# Side-chain edits in a minibinder against siroheme decarboxylase

Target, siroheme decarboxylase from Thermodesulfobium: MSNEKKIKLTEVEEALLEKIQHNFPIVEKPFDELGAQLGISPEMTIELLKKLKSEGIIRLIGGVFDPRKLGFKGTLIGLKVDKNHIDRIVEKINECHGVSHNYLRDHEYNLWFTLIMPSKEEINAFIEELRKEDGVISLIELPAKRIFKIDVRFKIKD

Starting binder, 73 residues: SPYLRFVDLDINNPQFAVVESGDEILAIEVIRDEDGNLIVMIYEVDDDDDDFDFDFEFEVDDDGDTLEVEISQ

Co-folded model of the target and the binder:
Amino acid sequence: MSNEKKIKLTEVEEALLEKIQHNFPIVEKPFDELGAQLGISPEMTIELLKKLKSEGIIRLIGGVFDPRKLGFKGTLIGLKVDKNHIDRIVEKINECHGVSHNYLRDHEYNLWFTLIMPSKEEINAFIEELRKEDGVISLIELPAKRIFKIDVRFKIKD
Amino acid sequence: SPYLRFVDLDINNPQFAVVESGDEILAIEVIRDEDGNLIVMIYEVDDDDDDFDFDFEFEVDDDGDTLEVEISQ
């Protein structure tokens, strides 16, 4: 657990990270372009990005590309958690690299978080494990039902 | 009105708002995509009964920092 072996990346993974930090291609097929630059297929490029995301090495791909373009699945989870267990449940949730910031609310469902994972099966498995946790009274899943795109460069009235 | 709500979201910080409207629970998240557009996601409980349809109106404030959401039925 000491300082020198916290994260071990392959040479290709390191090269991929450097390219997406500095020179992410702004083209129609960015994964084809990244793969070509790295000498790997677009499919392998996507697999490596999914791996890096799932391992928590890439926490936010915002501003460069939407994680859903990599095939990740996302949902919103609301929990009703017993007051005596909130801190422990928050700690458990934060152990999962697919969890974004959780959000406490003054509401019956008092703990909320977004869960983004490589597959629906992994989401479902995490949900079922969480339902069994002591202190979790109820869990709801809220899929995204409507998505709006707003072009902020042009204000639209009416 | 029981179904007229106003919610402000800070565009510069990832966040979402949870809103109750009647019998429904909604969550609204705003993110910015790679082209600079706002993507607003409406999360709702998956329910076969759609008697409670909501309309949404969006406005970005003059500074470009806040998404104002009006929720009505």
């Amino acid at each position: 657990m000491s300082n020198e072996k916290k994260i071990k990346l392959t040479e290709v993974e390191e090269a991929l990270l450097e390219k997406i930090q500095h020179n992410f291609p702004i083209v129609e097929k960015p994964f084809d372009e990244l793969g070509a630059q790295l000498g790997i297929s677009p499919e392998m490029t996507i697999e490596l990005l999914k791996k890096l995301k799932s391992e928590g090495i890439i926490r936010l791909i915002g501003g460069v590309f939407d994680p859903r373009k990599l095939g990740f699945k996302g949902t919103l989870i609301g929990l009703k958690v017993d007051k005596n267990h909130i801190d422990r449940i928050v700690e458990k949730i934060n152990e999962c690299h697919g969890v974004s910031h959780n959000y406490l609310r003054d509401h019956e469902y008092n703990l909320w978080f977004t869960l983004i994972m490589p597959s629906k099966e992994e989401i479902n498995a995490f949900i079922e494990e969480l339902r069994k946790e002591d202190g979790v009274i109820s869990l709801i899943e809220l899929p995204a039902k409507r998505i709006f795109k707003i072009d902020v460069r042009f204000k639209i009235k009416d | 009105s029981p179904y007229l709500r106003f919610v402000d979201l800070d565009i510069n910080n990832p966040q979402f708002a949870v809103v109750e409207s009647g019998d429904e629970i909604l969550a609204i998240e705003v993110i910015r995509d790679e082209d600079g557009n706002l993507i607003v996601m409406i999360y709702e409980v998956d329910d076969d009964d759609d008697d409670f349809d909501f309309d949404f109106e969006f406005e970005v404030d003059d500074d470009g920092d806040t998404l104002e959401v009006e929720i009505s039925q």

The site centres on a target strand running from P143 to I150. Strand 4 of the binder pairs with it through backbone hydrogen bonds from L38, V40, I42 and E44, while binder F56 and F58 on strand 5 cover target F148. Nearby, binder F16, V18, I25 and Y43 meet a sheet surface formed by target L76, Y103, R105, W112 and L142.

None of these binders has been made or assayed, so all structures and binding outcomes are computed. Each variant is compared with the parent sequence, meaning the best design up to that point.

## 1. E44->W

Binder E44, at the end of strand 4, makes a backbone hydrogen bond with target P143, lies against K145 and forms a salt bridge with R146. After E44->W, the binder is predicted to lose affinity relative to the parent sequence. The variant has no reliable bound structure. The large indole may fit poorly at the end of the paired strands, and the edit is dropped.

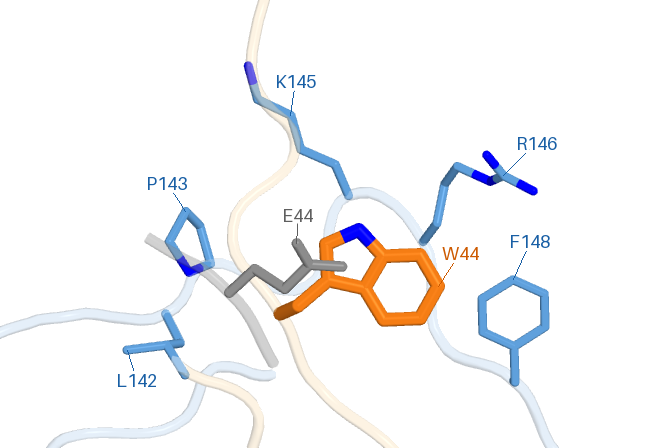
Binder E44->W beside target P143, K145 and R146, with the old side chain gray, the new one orange and target residues blue. The close-ups each come from a single predicted structure, whose polar contacts are dashed; only those that persist from model to model count as bonds in the text.

## 2. G36->M

Binder G36, at the start of strand 4, only grazes target V152. With G36->M, predicted binding holds roughly steady. Methionine makes the same marginal contact, so its extra length apparently finds no useful surface. The parent sequence keeps glycine.

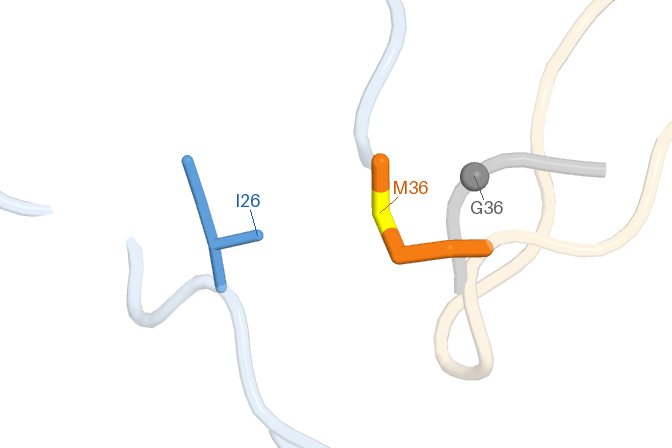
Binder G36->M, shown with target I26.

## 3. E44->S

This edit shortens binder E44, which contacts target P143 and K145 and pairs its charge with R146. The E44->S variant shows better predicted binding and becomes the parent sequence.

Serine gives up the salt bridge but keeps the backbone bond to target P143 and the contact with K145. Elsewhere, binder F16 reaches target R105, binder E29 hydrogen-bonds to target Y103, and binder I31 meets target H101. Binder V18 and E20 leave target W112 and H107, respectively. The salt bridge appears dispensable, and a small polar residue may let the sheet settle more favorably.

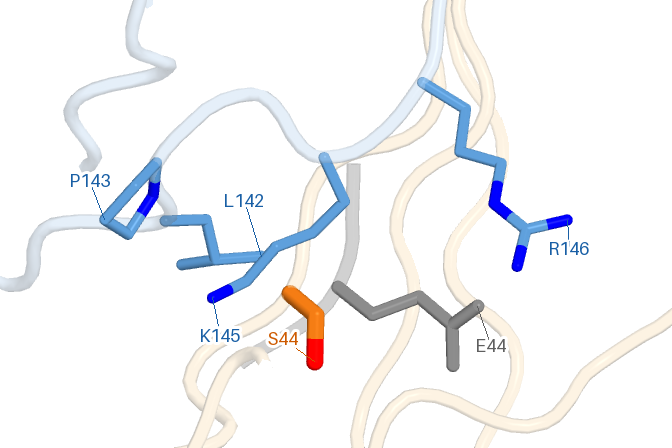
Binder E44->S beside target P143, K145 and R146.

## 4. E59->R

Binder E59, on strand 5, has no persistent contact with the target. The computed verdict on E59->R is that it is inconsequential. Arginine also fails to engage the target, which probably explains why reversing the charge matters so little. The edit is not retained.

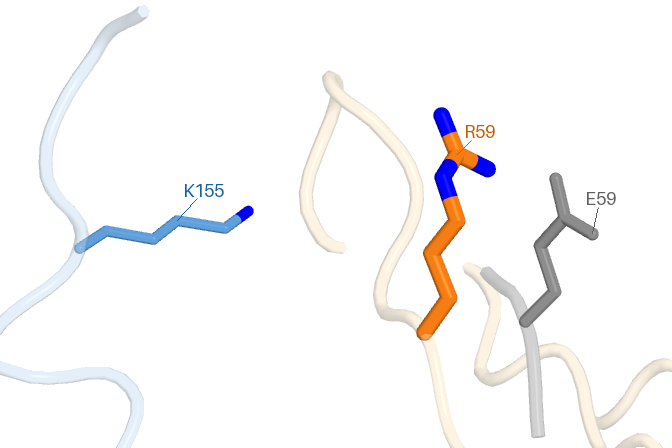
Binder E59->R, shown with target K155.

## 5. I42->D

Binder I42, on strand 4, shares backbone hydrogen bonds with target K145 and R146 and rests against R146 and F148. Computation gives far weaker binding for I42->D, and the parent sequence stands. No dependable bound arrangement emerges. Aspartate probably removes nonpolar cover from target F148 and puts a charge where shedding water is costly, despite the basic residues nearby.

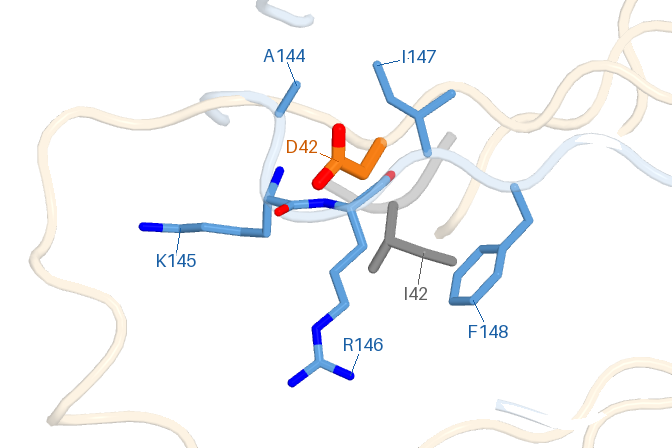
Binder I42->D, laid onto the earlier design's pose, beside target K145, R146 and F148.

## 6. E29->T, Y43->W and E59->W

Binder E29 on strand 3 hydrogen-bonds to target Y103, and binder Y43 on strand 4 nestles among target T75, L76, L142, P143 and A144. Binder E59 has no lasting contact. After these edits, the binder is expected to show a large loss in affinity, and none is kept.

The complex cannot be modelled reliably. Tryptophan may be too large for the space around binder position 43, but a lost hydrogen bond or the other tryptophan could also contribute.

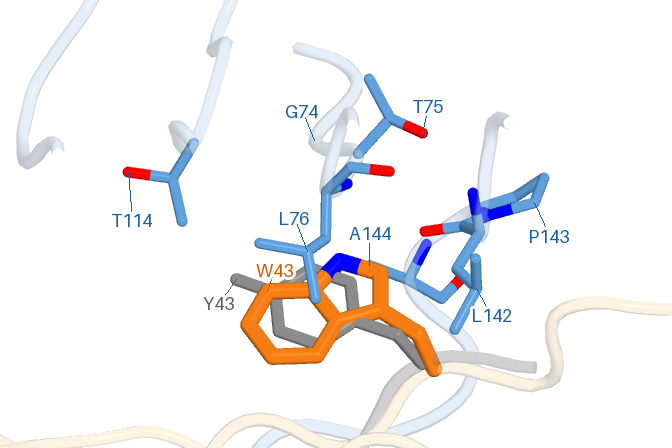
Binder Y43->W, laid onto the earlier design's pose, among target T75, L76, L142, P143 and A144.

## 7. F52->A

Binder F52 lies in a loop and leans on target K145 and R146. With F52->A, predicted binding weakens, so phenylalanine stays.

Alanine scarcely reaches target R146. Binder F56 gains contact with that arginine, but binder I31 leaves target H101, and hydrogen bonds from binder F16 to target R105 and binder D46 to target K145 disappear. Lysine and arginine have long hydrocarbon stems, which an aromatic ring probably covers better than a methyl group can.

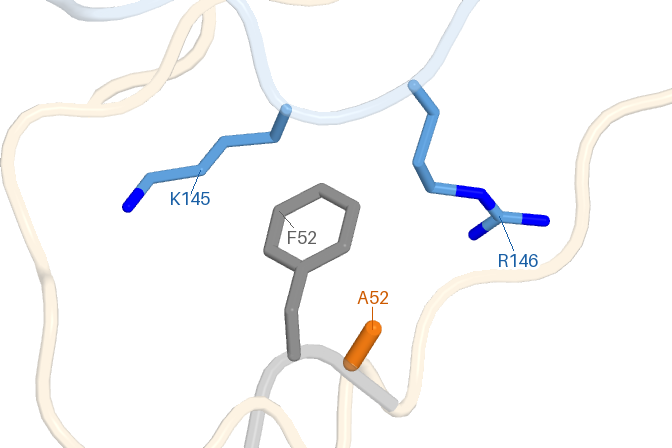
Binder F52->A beside target K145 and R146.

## 8. A27->D, E34->A and S44->E

Binder A27 on strand 3 lightly brushes target L76 and L142, and binder loop residue E34 hydrogen-bonds to the backbone of target G63. Binder S44 contacts target P143 and K145. The combined variant shows much poorer predicted binding and is discarded.

Its placement on the target is uncertain. Restoring glutamate reverses the favorable edit of variant 3, and aspartate would sit close to target leucines that cannot satisfy its charge. Either could matter, as could losing the bond to target G63.

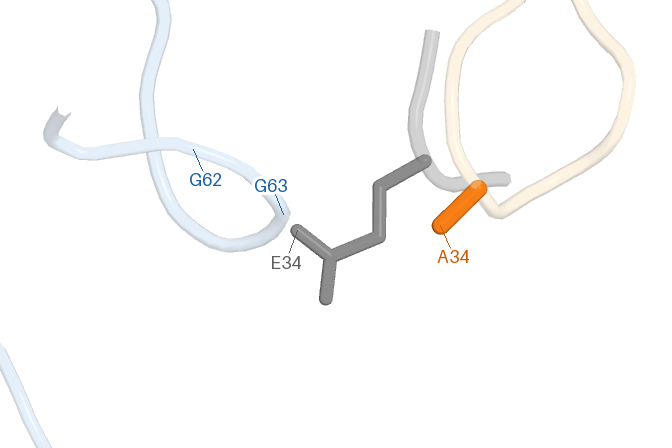
Binder E34->A, laid onto the earlier design's pose, beside target G62 and G63.

## 9. V18->I

Binder V18, on strand 2, makes no consistent target contact in the current parent sequence. V18->I is judged essentially neutral for predicted binding. Isoleucine reaches target W112, but this added nonpolar contact seems too modest to matter. Valine is retained.

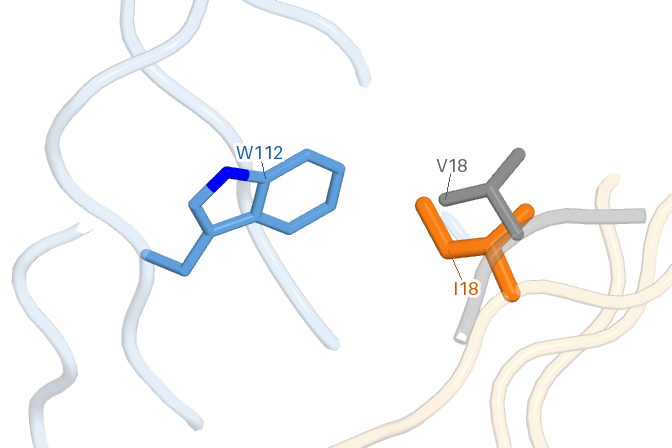
Binder V18->I beside target W112.

## 10. E29->G, E34->D and Y43->A

Binder E29 and E34 hydrogen-bond to target Y103 and G63, respectively, while binder Y43 fills the space by target L76 and L142. Computed binding is far weaker with these edits, and the parent sequence is unchanged.

No trustworthy complex is obtained. Removing the tyrosine ring plausibly leaves a cavity, and glycine may destabilize strand 3. Both this variant and variant 6 alter binder positions 29 and 43 together, so neither isolates the cause.

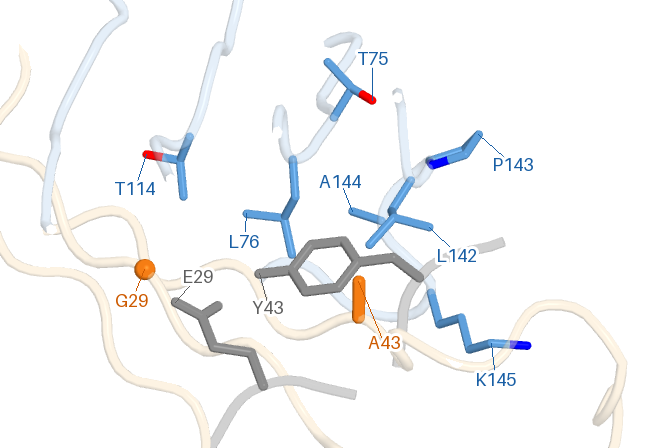
Binder Y43->A and E29->G, shown with target T75, L76, L142, P143 and A144.

## 11. N12->D, E34->F and M41->E

Binder loop residue N12 has no stable target contact, and binder E34 bonds to the backbone of target G63. Binder M41 on strand 4 lies against target R68 and I147. After these edits, the binder is predicted to gain affinity, and all three enter the parent sequence.

Binder D12 stays unengaged, F34 meets target I61, and binder E41 keeps contact with target I147. Binder V18 now touches target H107 and W112, and binder E20 regains its bond to target H107, although binder Y43 leaves target T75. New hydrophobic contact from the loop and an acid near target R68 are both plausible benefits, but their shares cannot be separated.

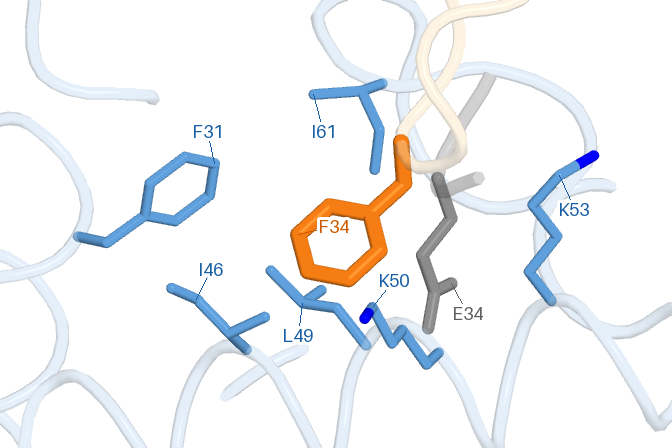
Binder E34->F, with the old binder laid onto the new pose, shown with target F31, L49, K53 and I61.

## 12. E41->Y

Binder E41 rests against target I147. With E41->Y, modelled binding weakens, and glutamate is kept.

Tyrosine touches target R68 and I147 and hydrogen-bonds to D66, while binder F34 gains target F65. However, binder F16, V18 and E29 lose contacts with target R105, H107 and Y103, respectively. The ring may win its local contacts by shifting the binder away from the neighboring sheet surface.

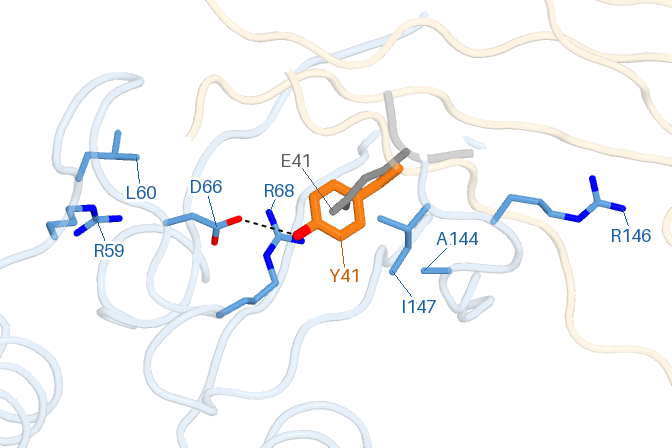
Binder E41->Y beside target D66, R68 and I147.

## 13. F16->L

Binder F16 on strand 2 contacts target L76, Y103, R105 and W112, with a backbone hydrogen bond to R105. The F16->L variant shows better computed binding and becomes the parent sequence.

Leucine keeps target L76, Y103 and W112, while binder V18 moves from target H107 to R105. Binder I39 gains target I147 and binder Y43 regains target T75, though binder F52 loses a backbone bond to target R146. A smaller hydrophobic side chain may let the surrounding residues seat more closely.

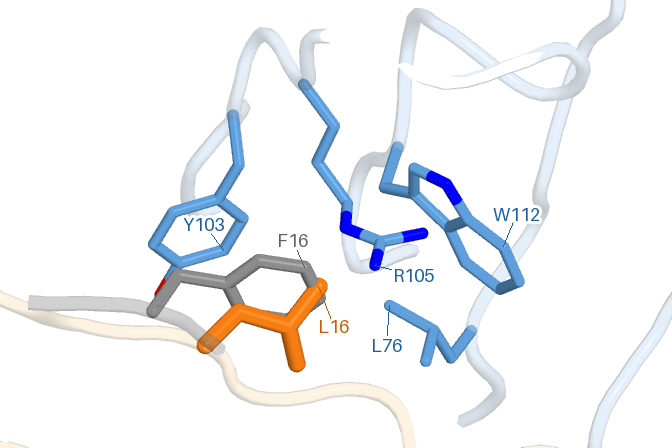
Binder F16->L among target L76, Y103, R105 and W112.

## 14. I39->L, I42->F and F56->R

On strand 4, binder I39 touches target I147 and K149, and binder I42 touches target R146 and F148. Binder F56 on strand 5 also covers target F148. The predicted verdict on this combination is detrimental, so it is dropped.

Binder L39 loses target I147, and binder F42 keeps its backbone bonds but no longer packs against target R146. Binder R56 still touches target F148 but brings a positive charge close to R146. Binder E41, D46 and F52 also lose contacts along the target strand. Charge repulsion and loss of the strand-favoring isoleucines could each contribute.

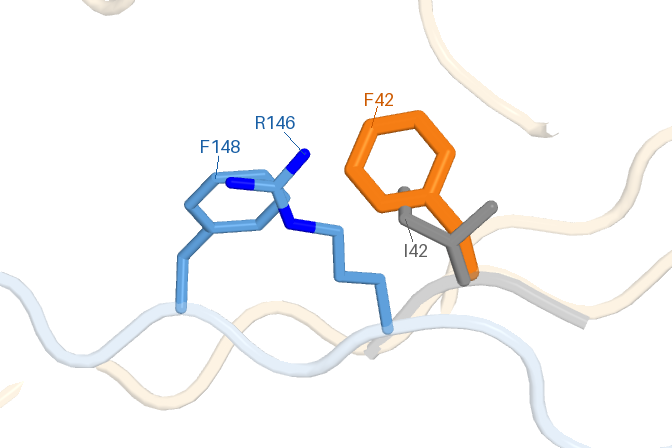
Binder I42->F beside target R146 and F148.

## 15. D33->N, F34->L and S44->V

Binder D33 on strand 3 touches target G63, and binder F34 now sits among target L17, Q21, I58 and V64. Binder S44 contacts target P143 and K145. Computation indicates weaker binding for this variant, and none of its edits carries forward.

Binder N33 only skims target G62, and binder L34 meets target I61 instead of the patch that held the ring. Binder V44 preserves the serine's contacts. Binder D35 gains a salt bridge to target K149, and binder V40 and L67 reach target I150. Reduced packing around the loop may outweigh these gains, although no edit is tested alone.

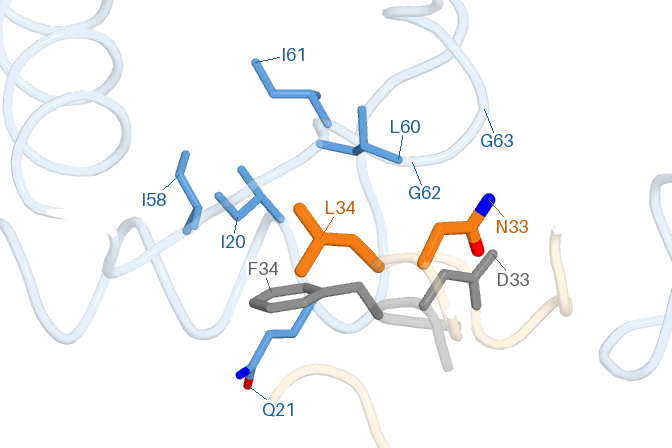
Binder F34->L and D33->N, shown with target Q21, I58, I61, G62 and G63.

## 16. V18->I

Binder V18 now lies against target R105 and W112, a different setting from variant 9. After V18->I, predicted affinity is about level with that of the parent sequence. Isoleucine keeps only target W112, and binder D46 trades contact with target P143 for a backbone hydrogen bond to K145. Either branched side chain seems adequate, and valine stays.

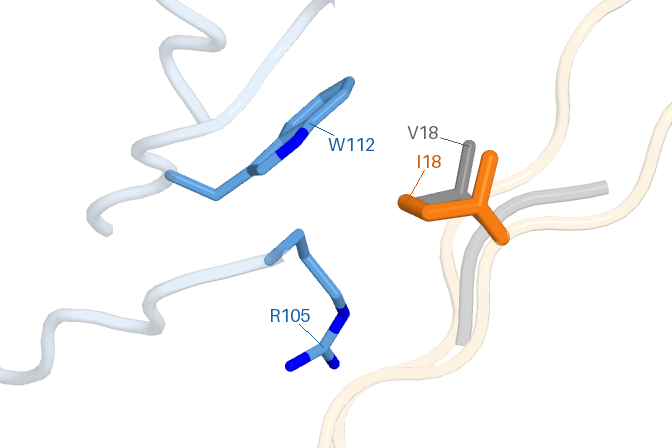
Binder V18->I beside target R105 and W112.

## Final design and target preferences

The best design is variant 13, which carries N12->D, F16->L, E34->F, M41->E and E44->S. Its predicted binding is far better than that of the starting binder, and its interface is modelled with confidence.

Final sequence: SPYLRFVDLDIDNPQLAVVESGDEILAIEVIRDFDGNLIVEIYSVDDDDDDFDFDFEFEVDDDGDTLEVEISQ

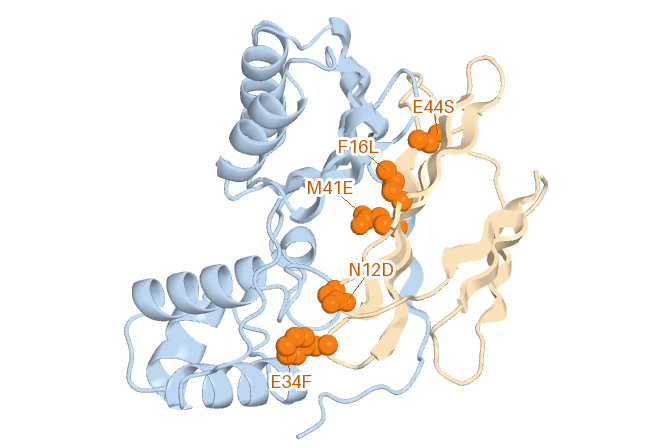
The whole final complex, with the target pale blue, the binder pale orange and side chains that differ from the start as orange spheres.

The predictions favor a binder whose strand 4 pairs with the target backbone from P143 to I150, with nonpolar side chains covering the junction. Binder I42, F56 and F58 shield target F148, and the ring of binder F52 lies against target K145 and R146. Tyrosine appears to suit binder position 43, although it is replaced only alongside other edits.

Size matters around this core. Leucine is preferred to phenylalanine at binder position 16, serine to glutamate or tryptophan at 44, and glutamate to tyrosine at 41, where it forms a salt bridge with target R68 in the final model. Phenylalanine at binder position 34 reaches a largely hydrophobic patch, but its support comes from combined edits. The single edits at binder positions 18, 36 and 59 make little predicted difference.

The predictions argue most directly against aspartate at binder position 42, bulky aromatics at 41 or 44, and removal of the ring at 52. More tentatively, they favor keeping acids away from target L76 and L142, and positive charge away from target R146.